The target was a DUF6883 domain-containing protein from Chromatiaceae.

Target sequence, possibly a single domain of that protein: MKIPNYSNAVVEARKVADYLLSLKHPEGESKARFFLGWGFSRRRWQLLASALTKHAEENDYSAAIQGKHGTKYVVVGSISAPKGTTPPIKTIWMVDDEEEYPRLITAYPES

Starting nanobody, numbered sequentially along the chain: EVQLVESGGGLVQAGGSLRLSCVASGISLRFDDLAWYRQPPGNERDWVATIIDSFTSYADSVKGRFTVSRDNAKNTLYLQMNSLEPEDTATYYCWDRVDEIWGQGTLVTVSS

Here is the predicted structure of the unmutated complex.
């Protein structure tokens, strides 16, 4: 089963460019090293945003967990990286109680 | 009600150790990006440590002395603080980046 309304999933530019791909963000540096190492870049942040959206479209969720403002969905599966690899990742999406679409919360390597 | 509650703070002599706990209720911390921050008296909140899945990272000022961990069965985030220095005096907060929730804080005072 896919996350609800996956065709309208949102990946915010700030989340990608300033967190997932930023070596200057203290909380996110370790995961930024993975994404950058796979060939993603801040200049072309849209490639990662697109890959994360596709990740939610192509894979079933493995968990649905109550969050403060809605339901968190966990999706595990591979993404196609610019260096030609297909590394496994975990993405976490929130569907707020009052909203109909999933928004990306975070992503990181699986295993 | 959803909340994070820190505990384990107190007064300790320099060189001592403390273990802080952050217990979540009303939500699960499993799979969440979790962090510890601290706010020294009269200063801004500073990042201390982060745990994401199995990956941990630390501010330079605490590397080798502090260890972040979690116990998903107890829905609890931990911070083990060793070799404490007076400069570690602060209110310590846990942070759940996924749910965007702060705890209320626990005070750590390190005396010389």

All structures and binding outcomes here were computed predictions, and none was measured experimentally.

D33E, in CDR1, scored above the starting design and was carried forward. Asp33 had hydrogen-bonded to the target's Tyr19 and Thr106 and formed a salt bridge with Lys31. Glu33 kept those bonds, although it lay near the target's negative Glu27. Its longer reach may have let nearby residues settle differently: the binder's Asp32 now rested against target Lys72, and Trp47 against target Glu27, while some other packing was lost.

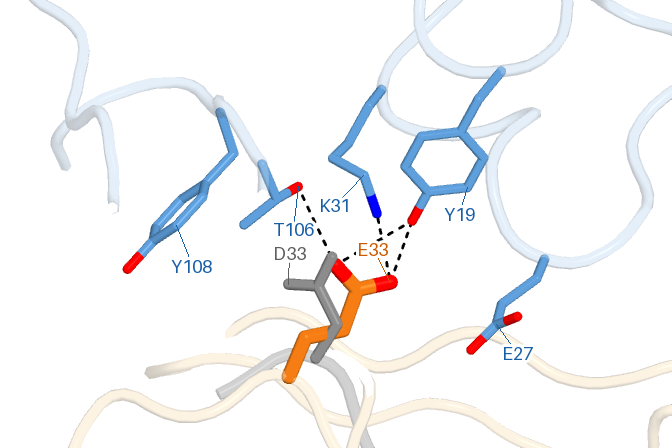
D33E, with the old side chain in gray, the new one in orange, and target residues including Tyr19, Glu27, Lys31 and Thr106 in blue. Throughout, dashed lines are the polar contacts of just the one model drawn; the discussion ignores those that don't recur across predictions.

I52V, in CDR2, ranked level with the best design so far and was not kept. Valine leaned on the target's Tyr108 as isoleucine had. Packing by the binder's Tyr37 and Phe55 thinned, but the extra methyl group of isoleucine seemed dispensable.

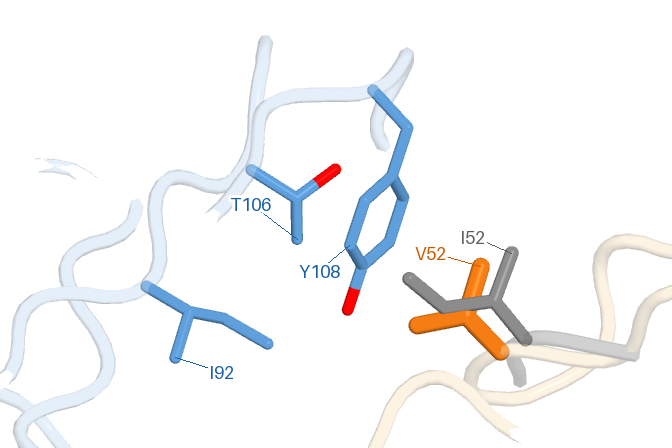
I52V beside target Ile92, Thr106 and Tyr108.

With S28L, in CDR1, the design ranked far worse. Ser28 had hydrogen-bonded through its backbone to the target's Lys72, and the leucine variant could not be placed reliably on the target. Leucine has the same backbone groups, so its bulk or an altered loop shape may have been responsible.

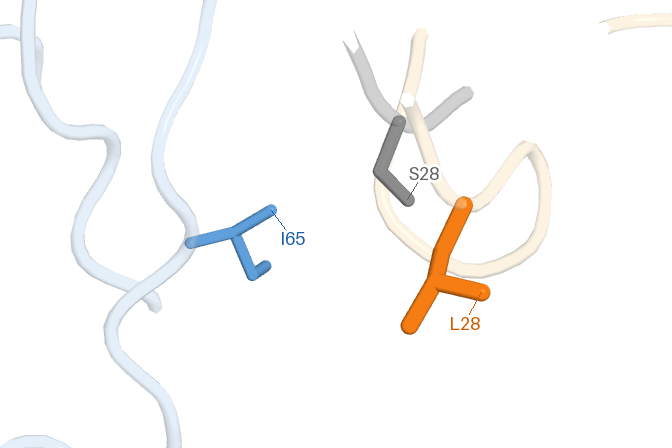
S28L near target Ile65.

D53S scored far below the best design so far. In CDR2, Asp53 had formed a salt bridge with the target's Lys90 and a hydrogen bond with Tyr108. With serine, the binder's position became uncertain. A short, neutral side chain cannot pair charges with lysine, which probably cost the loop an anchor.

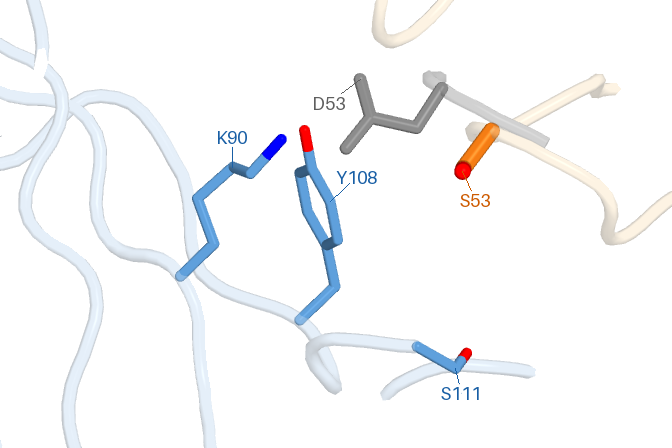
D53S with target Lys90, Tyr108 and Ser111.

The CDR3 change D99F ranked far worse. Asp99 had made a salt bridge with the target's Lys72, and the variant yielded no dependable model of the complex. Phenylalanine put a large, uncharged ring where the lysine had found a negative partner, a likely mismatch.

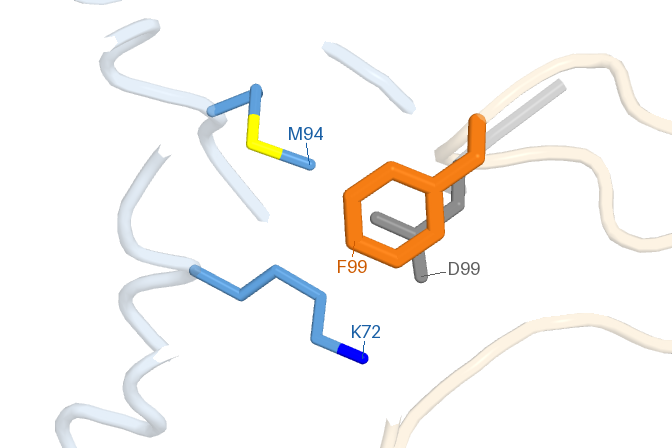
D99F, laid onto the earlier design's pose, with target Lys72 and Met94.

F55V, in CDR2, scored below the best design so far. The ring of Phe55 had lain against the target's Phe34, Tyr108 and Pro109, whereas valine held no consistent contact. Although still hydrophobic, it was apparently too short to reach that patch of rings.

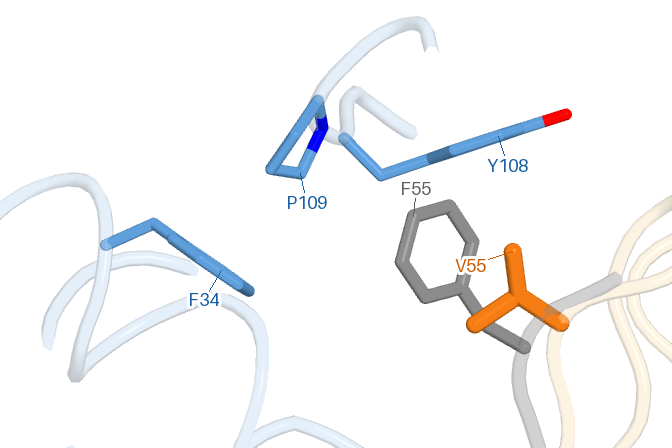
F55V with target Phe34, Tyr108 and Pro109.

R30E left the ranking essentially unchanged and was set aside. Arg30, in CDR1, had only grazed the target's Ile65. Glu30 made a backbone hydrogen bond to target Lys72, while the binder's Tyr37 and Phe55 each lost some packing. Since reversing the charge had so little effect, charge seemed unimportant here.

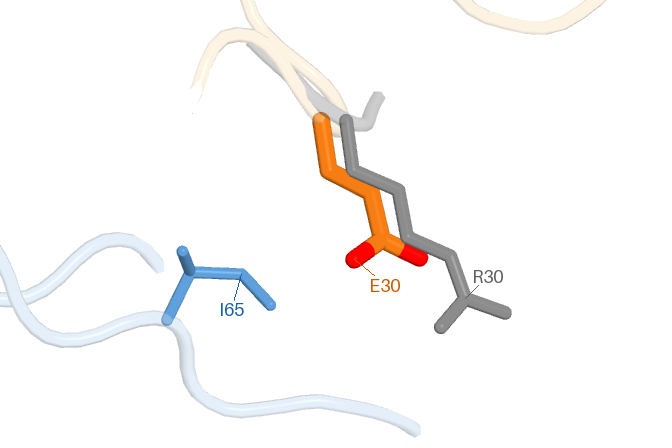
R30E next to target Ile65.

The S57Q variant ranked worse, and its placement on the target was unreliable. Ser57, in CDR2, had merely brushed the target's Ser30. Glutamine may have needed more room than was available, but so faint a contact did not explain the result.

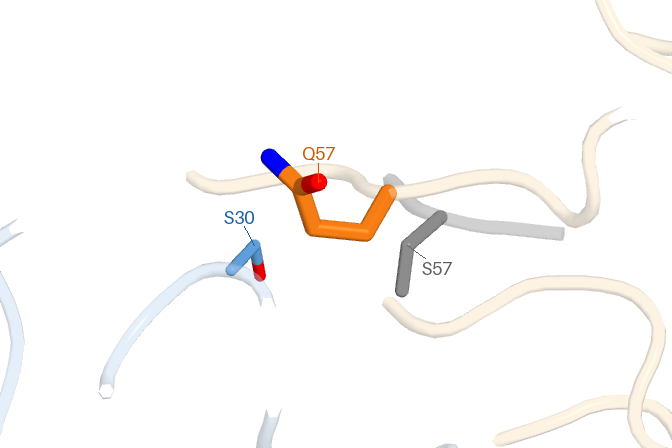
S57Q near target Ser30.

I52M scored on a par with the best design so far, so Ile52 stayed. Methionine kept the contact with the target's Tyr108 and also reached Lys31, while the binder's Asp32 lost its packing against target Lys72. Like the shorter valine, a longer nonpolar side chain brought no net benefit.

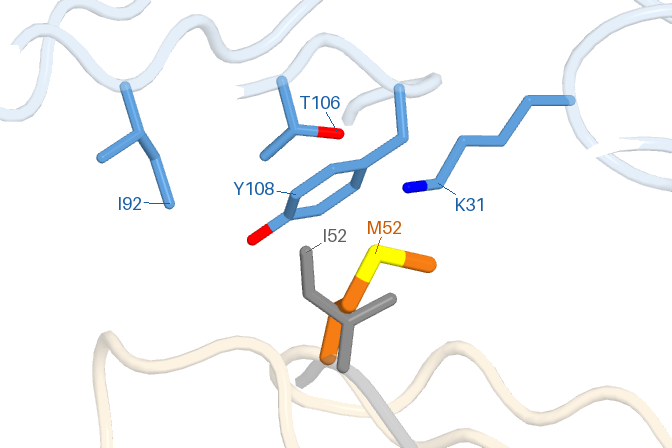
I52M with target Lys31, Ile92, Thr106 and Tyr108.

I52T ranked far better and joined D33E in the best design so far. Threonine still lay against the target's Tyr108, and the main gains came nearby: the binder's Ser54 now met Tyr108 and hydrogen-bonded to the backbone of target Pro109. Asp53 and Phe55 of the binder gave up some packing. Valine is nearly the same shape and had made no difference, which pointed to the hydroxyl group. It may have favored a different seating of CDR2, although Thr52 itself showed no hydrogen bond to the target.

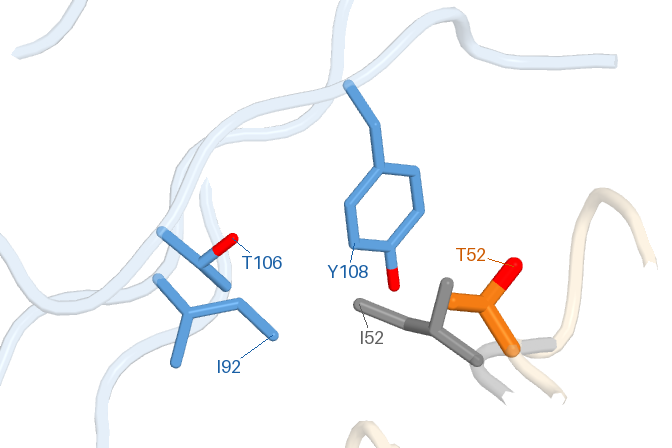
I52T beside target Ile92, Thr106 and Tyr108.

V98Y, in CDR3, scored below the new best design. Tyrosine kept valine's contacts with the target's Lys72, Ile92 and Ile105 and added a hydrogen bond to Tyr108. The neighboring Arg97 and Asp99 gained packing too. In CDR1, however, Ile27 came away from target Gly67 and Lys68, and Ser28 lost its backbone bond to Lys72. The larger ring seemed to win local contacts at the expense of another loop.

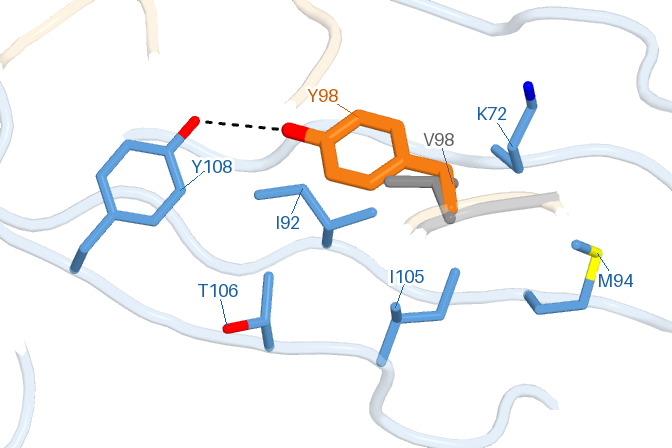
V98Y among target Lys72, Ile92, Met94, Ile105, Thr106 and Tyr108.

With F31V, in CDR1, the design ranked better, and the change was retained. Phe31 had covered the target's Ala63, Ile65 and Val74. Valine gave up Ala63 but held the other two, and the binder's Arg30 now settled against Ile65. A compact hydrophobic group was apparently enough for this strand surface and may have let the loop lie closer.

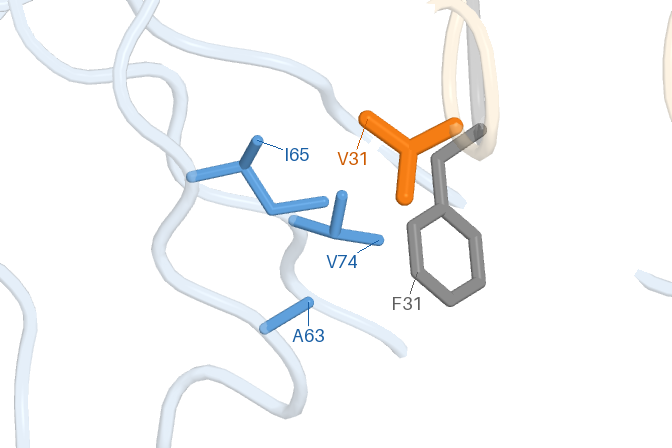
F31V against target Ala63, Ile65 and Val74.

S54D scored far below the best design so far. In CDR2, Ser54 had touched the target's Tyr108 and hydrogen-bonded to Ser111 and the backbone of Pro109. Aspartate gained a salt bridge with target Lys90, but lost the Pro109 bond and sat near the negative Glu110. The binder's Asp53 also lost its hydrogen bond to Tyr108. A second acid beside Asp53 probably disturbed this network more than the new salt bridge could repay.

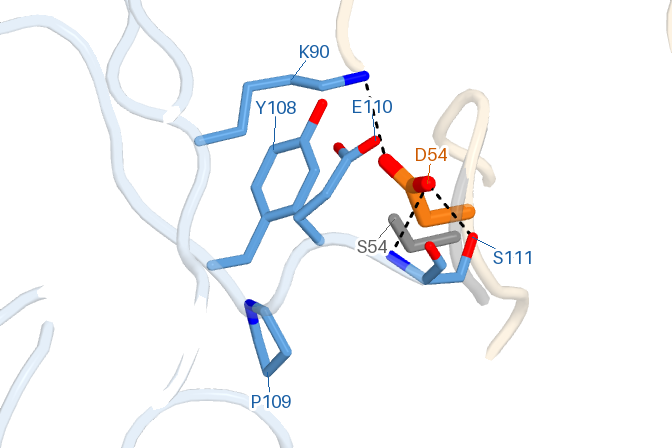
S54D with target Lys90, Tyr108, Pro109, Glu110 and Ser111.

Reversing a CDR3 charge with E100K made the design rank far worse. Glu100 had formed a salt bridge with the target's Arg103, while lysine found no lasting partner. The binder's Val2, Ile27 and Ser28 also lost contacts with target Lys68, Gly67 and Lys72, respectively. Replacing attraction with repulsion plausibly loosened this whole side of the interface.

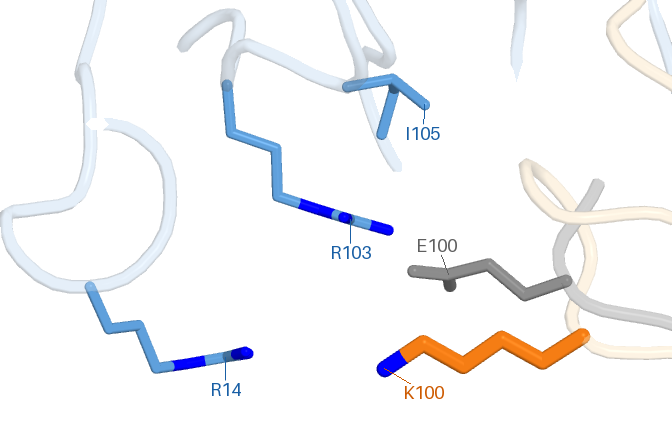
E100K with target Arg14, Arg103 and Ile105.

R30Y scored far below the best design so far. Arg30 had been resting on the target's Ile65 since F31V, whereas tyrosine only skimmed Ala63 and Ile65. Glutamate had been tolerated in an earlier design, so a rigid ring may have fitted less well than either flexible, charged side chain. The small contact loss did not account for so large a drop.

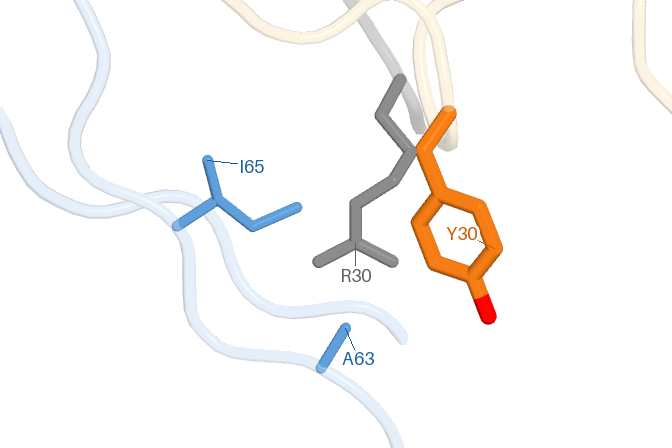
R30Y near target Ala63 and Ile65.

The I101Q variant ranked far worse. Ile101, in CDR3, had lain against the target's Lys68, and glutamine did not maintain contact with the target. Lysine has a long hydrocarbon stem beneath its charge, which a branched nonpolar side chain probably covered better than an amide could.

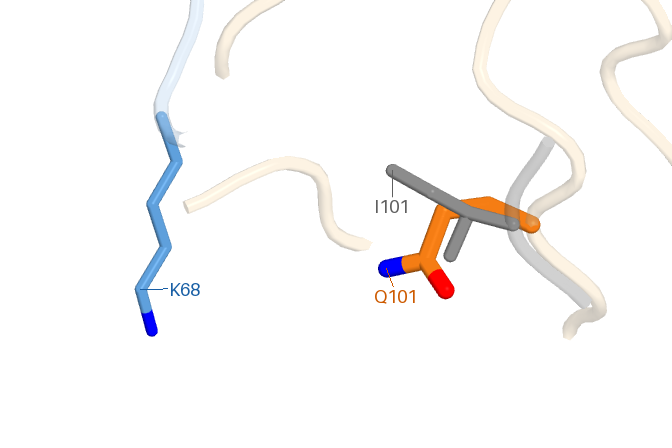
I101Q beside target Lys68.

D99L scored far below the best design so far. Asp99 had combined its salt bridge to the target's Lys72 with a hydrogen bond to the backbone of Lys68. Leucine made neither and scarcely reached Lys72, and the binder's Val2 and Ile101 both lost hold of Lys68. Leucine is much closer to aspartate in size than phenylalanine is, so the two results together suggested that the carboxylate mattered more than bulk.

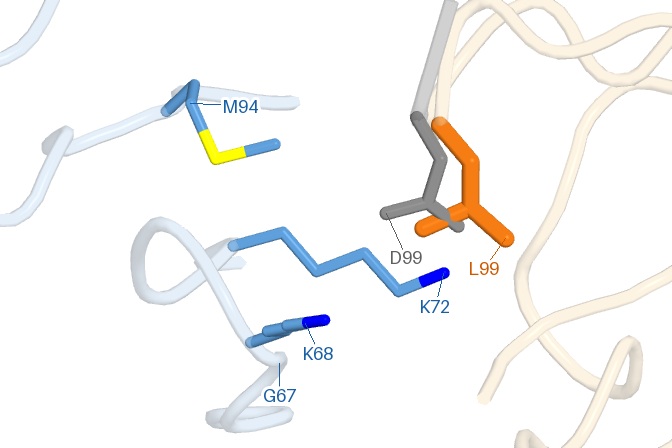
D99L with target Gly67, Lys68, Lys72 and Met94.

The best design overall was F31V+D33E+I52T. It ranked far better than the starting nanobody, and its interface was predicted with confidence.

Final sequence: EVQLVESGGGLVQAGGSLRLSCVASGISLRVDELAWYRQPPGNERDWVATITDSFTSYADSVKGRFTVSRDNAKNTLYLQMNSLEPEDTATYYCWDRVDEIWGQGTLVTVSS

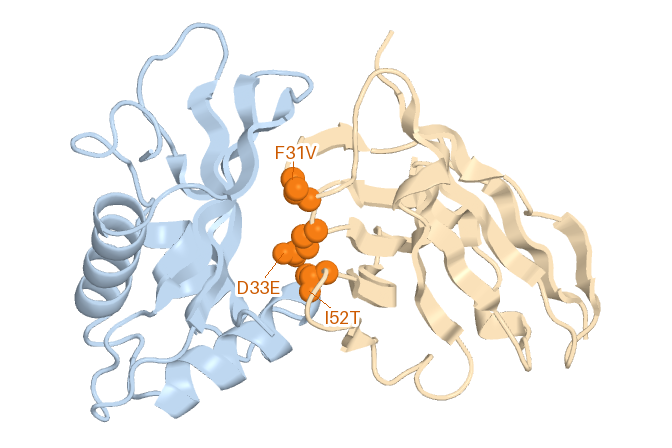
The whole final complex, with the target in pale blue, the binder in pale orange and the side chains that differ from the start as orange spheres.

Against this target, the predictions favored acidic binder residues facing its basic side chains: Glu33 at Lys31, Asp53 at Lys90, Asp99 at Lys72 and Glu100 at Arg103. The binder's Asp32 also paired with Lys72, and its Arg97 and Tyr37 engaged target Glu27, but those positions were never varied.

Around the target's Tyr108, the preferred CDR2 had small hydroxyl-bearing residues, Thr52 and Ser54, together with the ring of Phe55. Elsewhere the models favored compact hydrophobic binder residues: Val31 on target Ile65 and Val74, Val98 against Lys72 and Ile92, and Ile101 along Lys68.

The predictions argued against removing or reversing the binder's charges at 53, 99 and 100, adding an acid at 54, shrinking Phe55 or making position 101 polar. They also disfavored enlarging Ser28 or Ser57 and placing tyrosine at 30 or 98. An added hydrogen bond or salt bridge did not improve predicted binding when established contacts were lost along with it.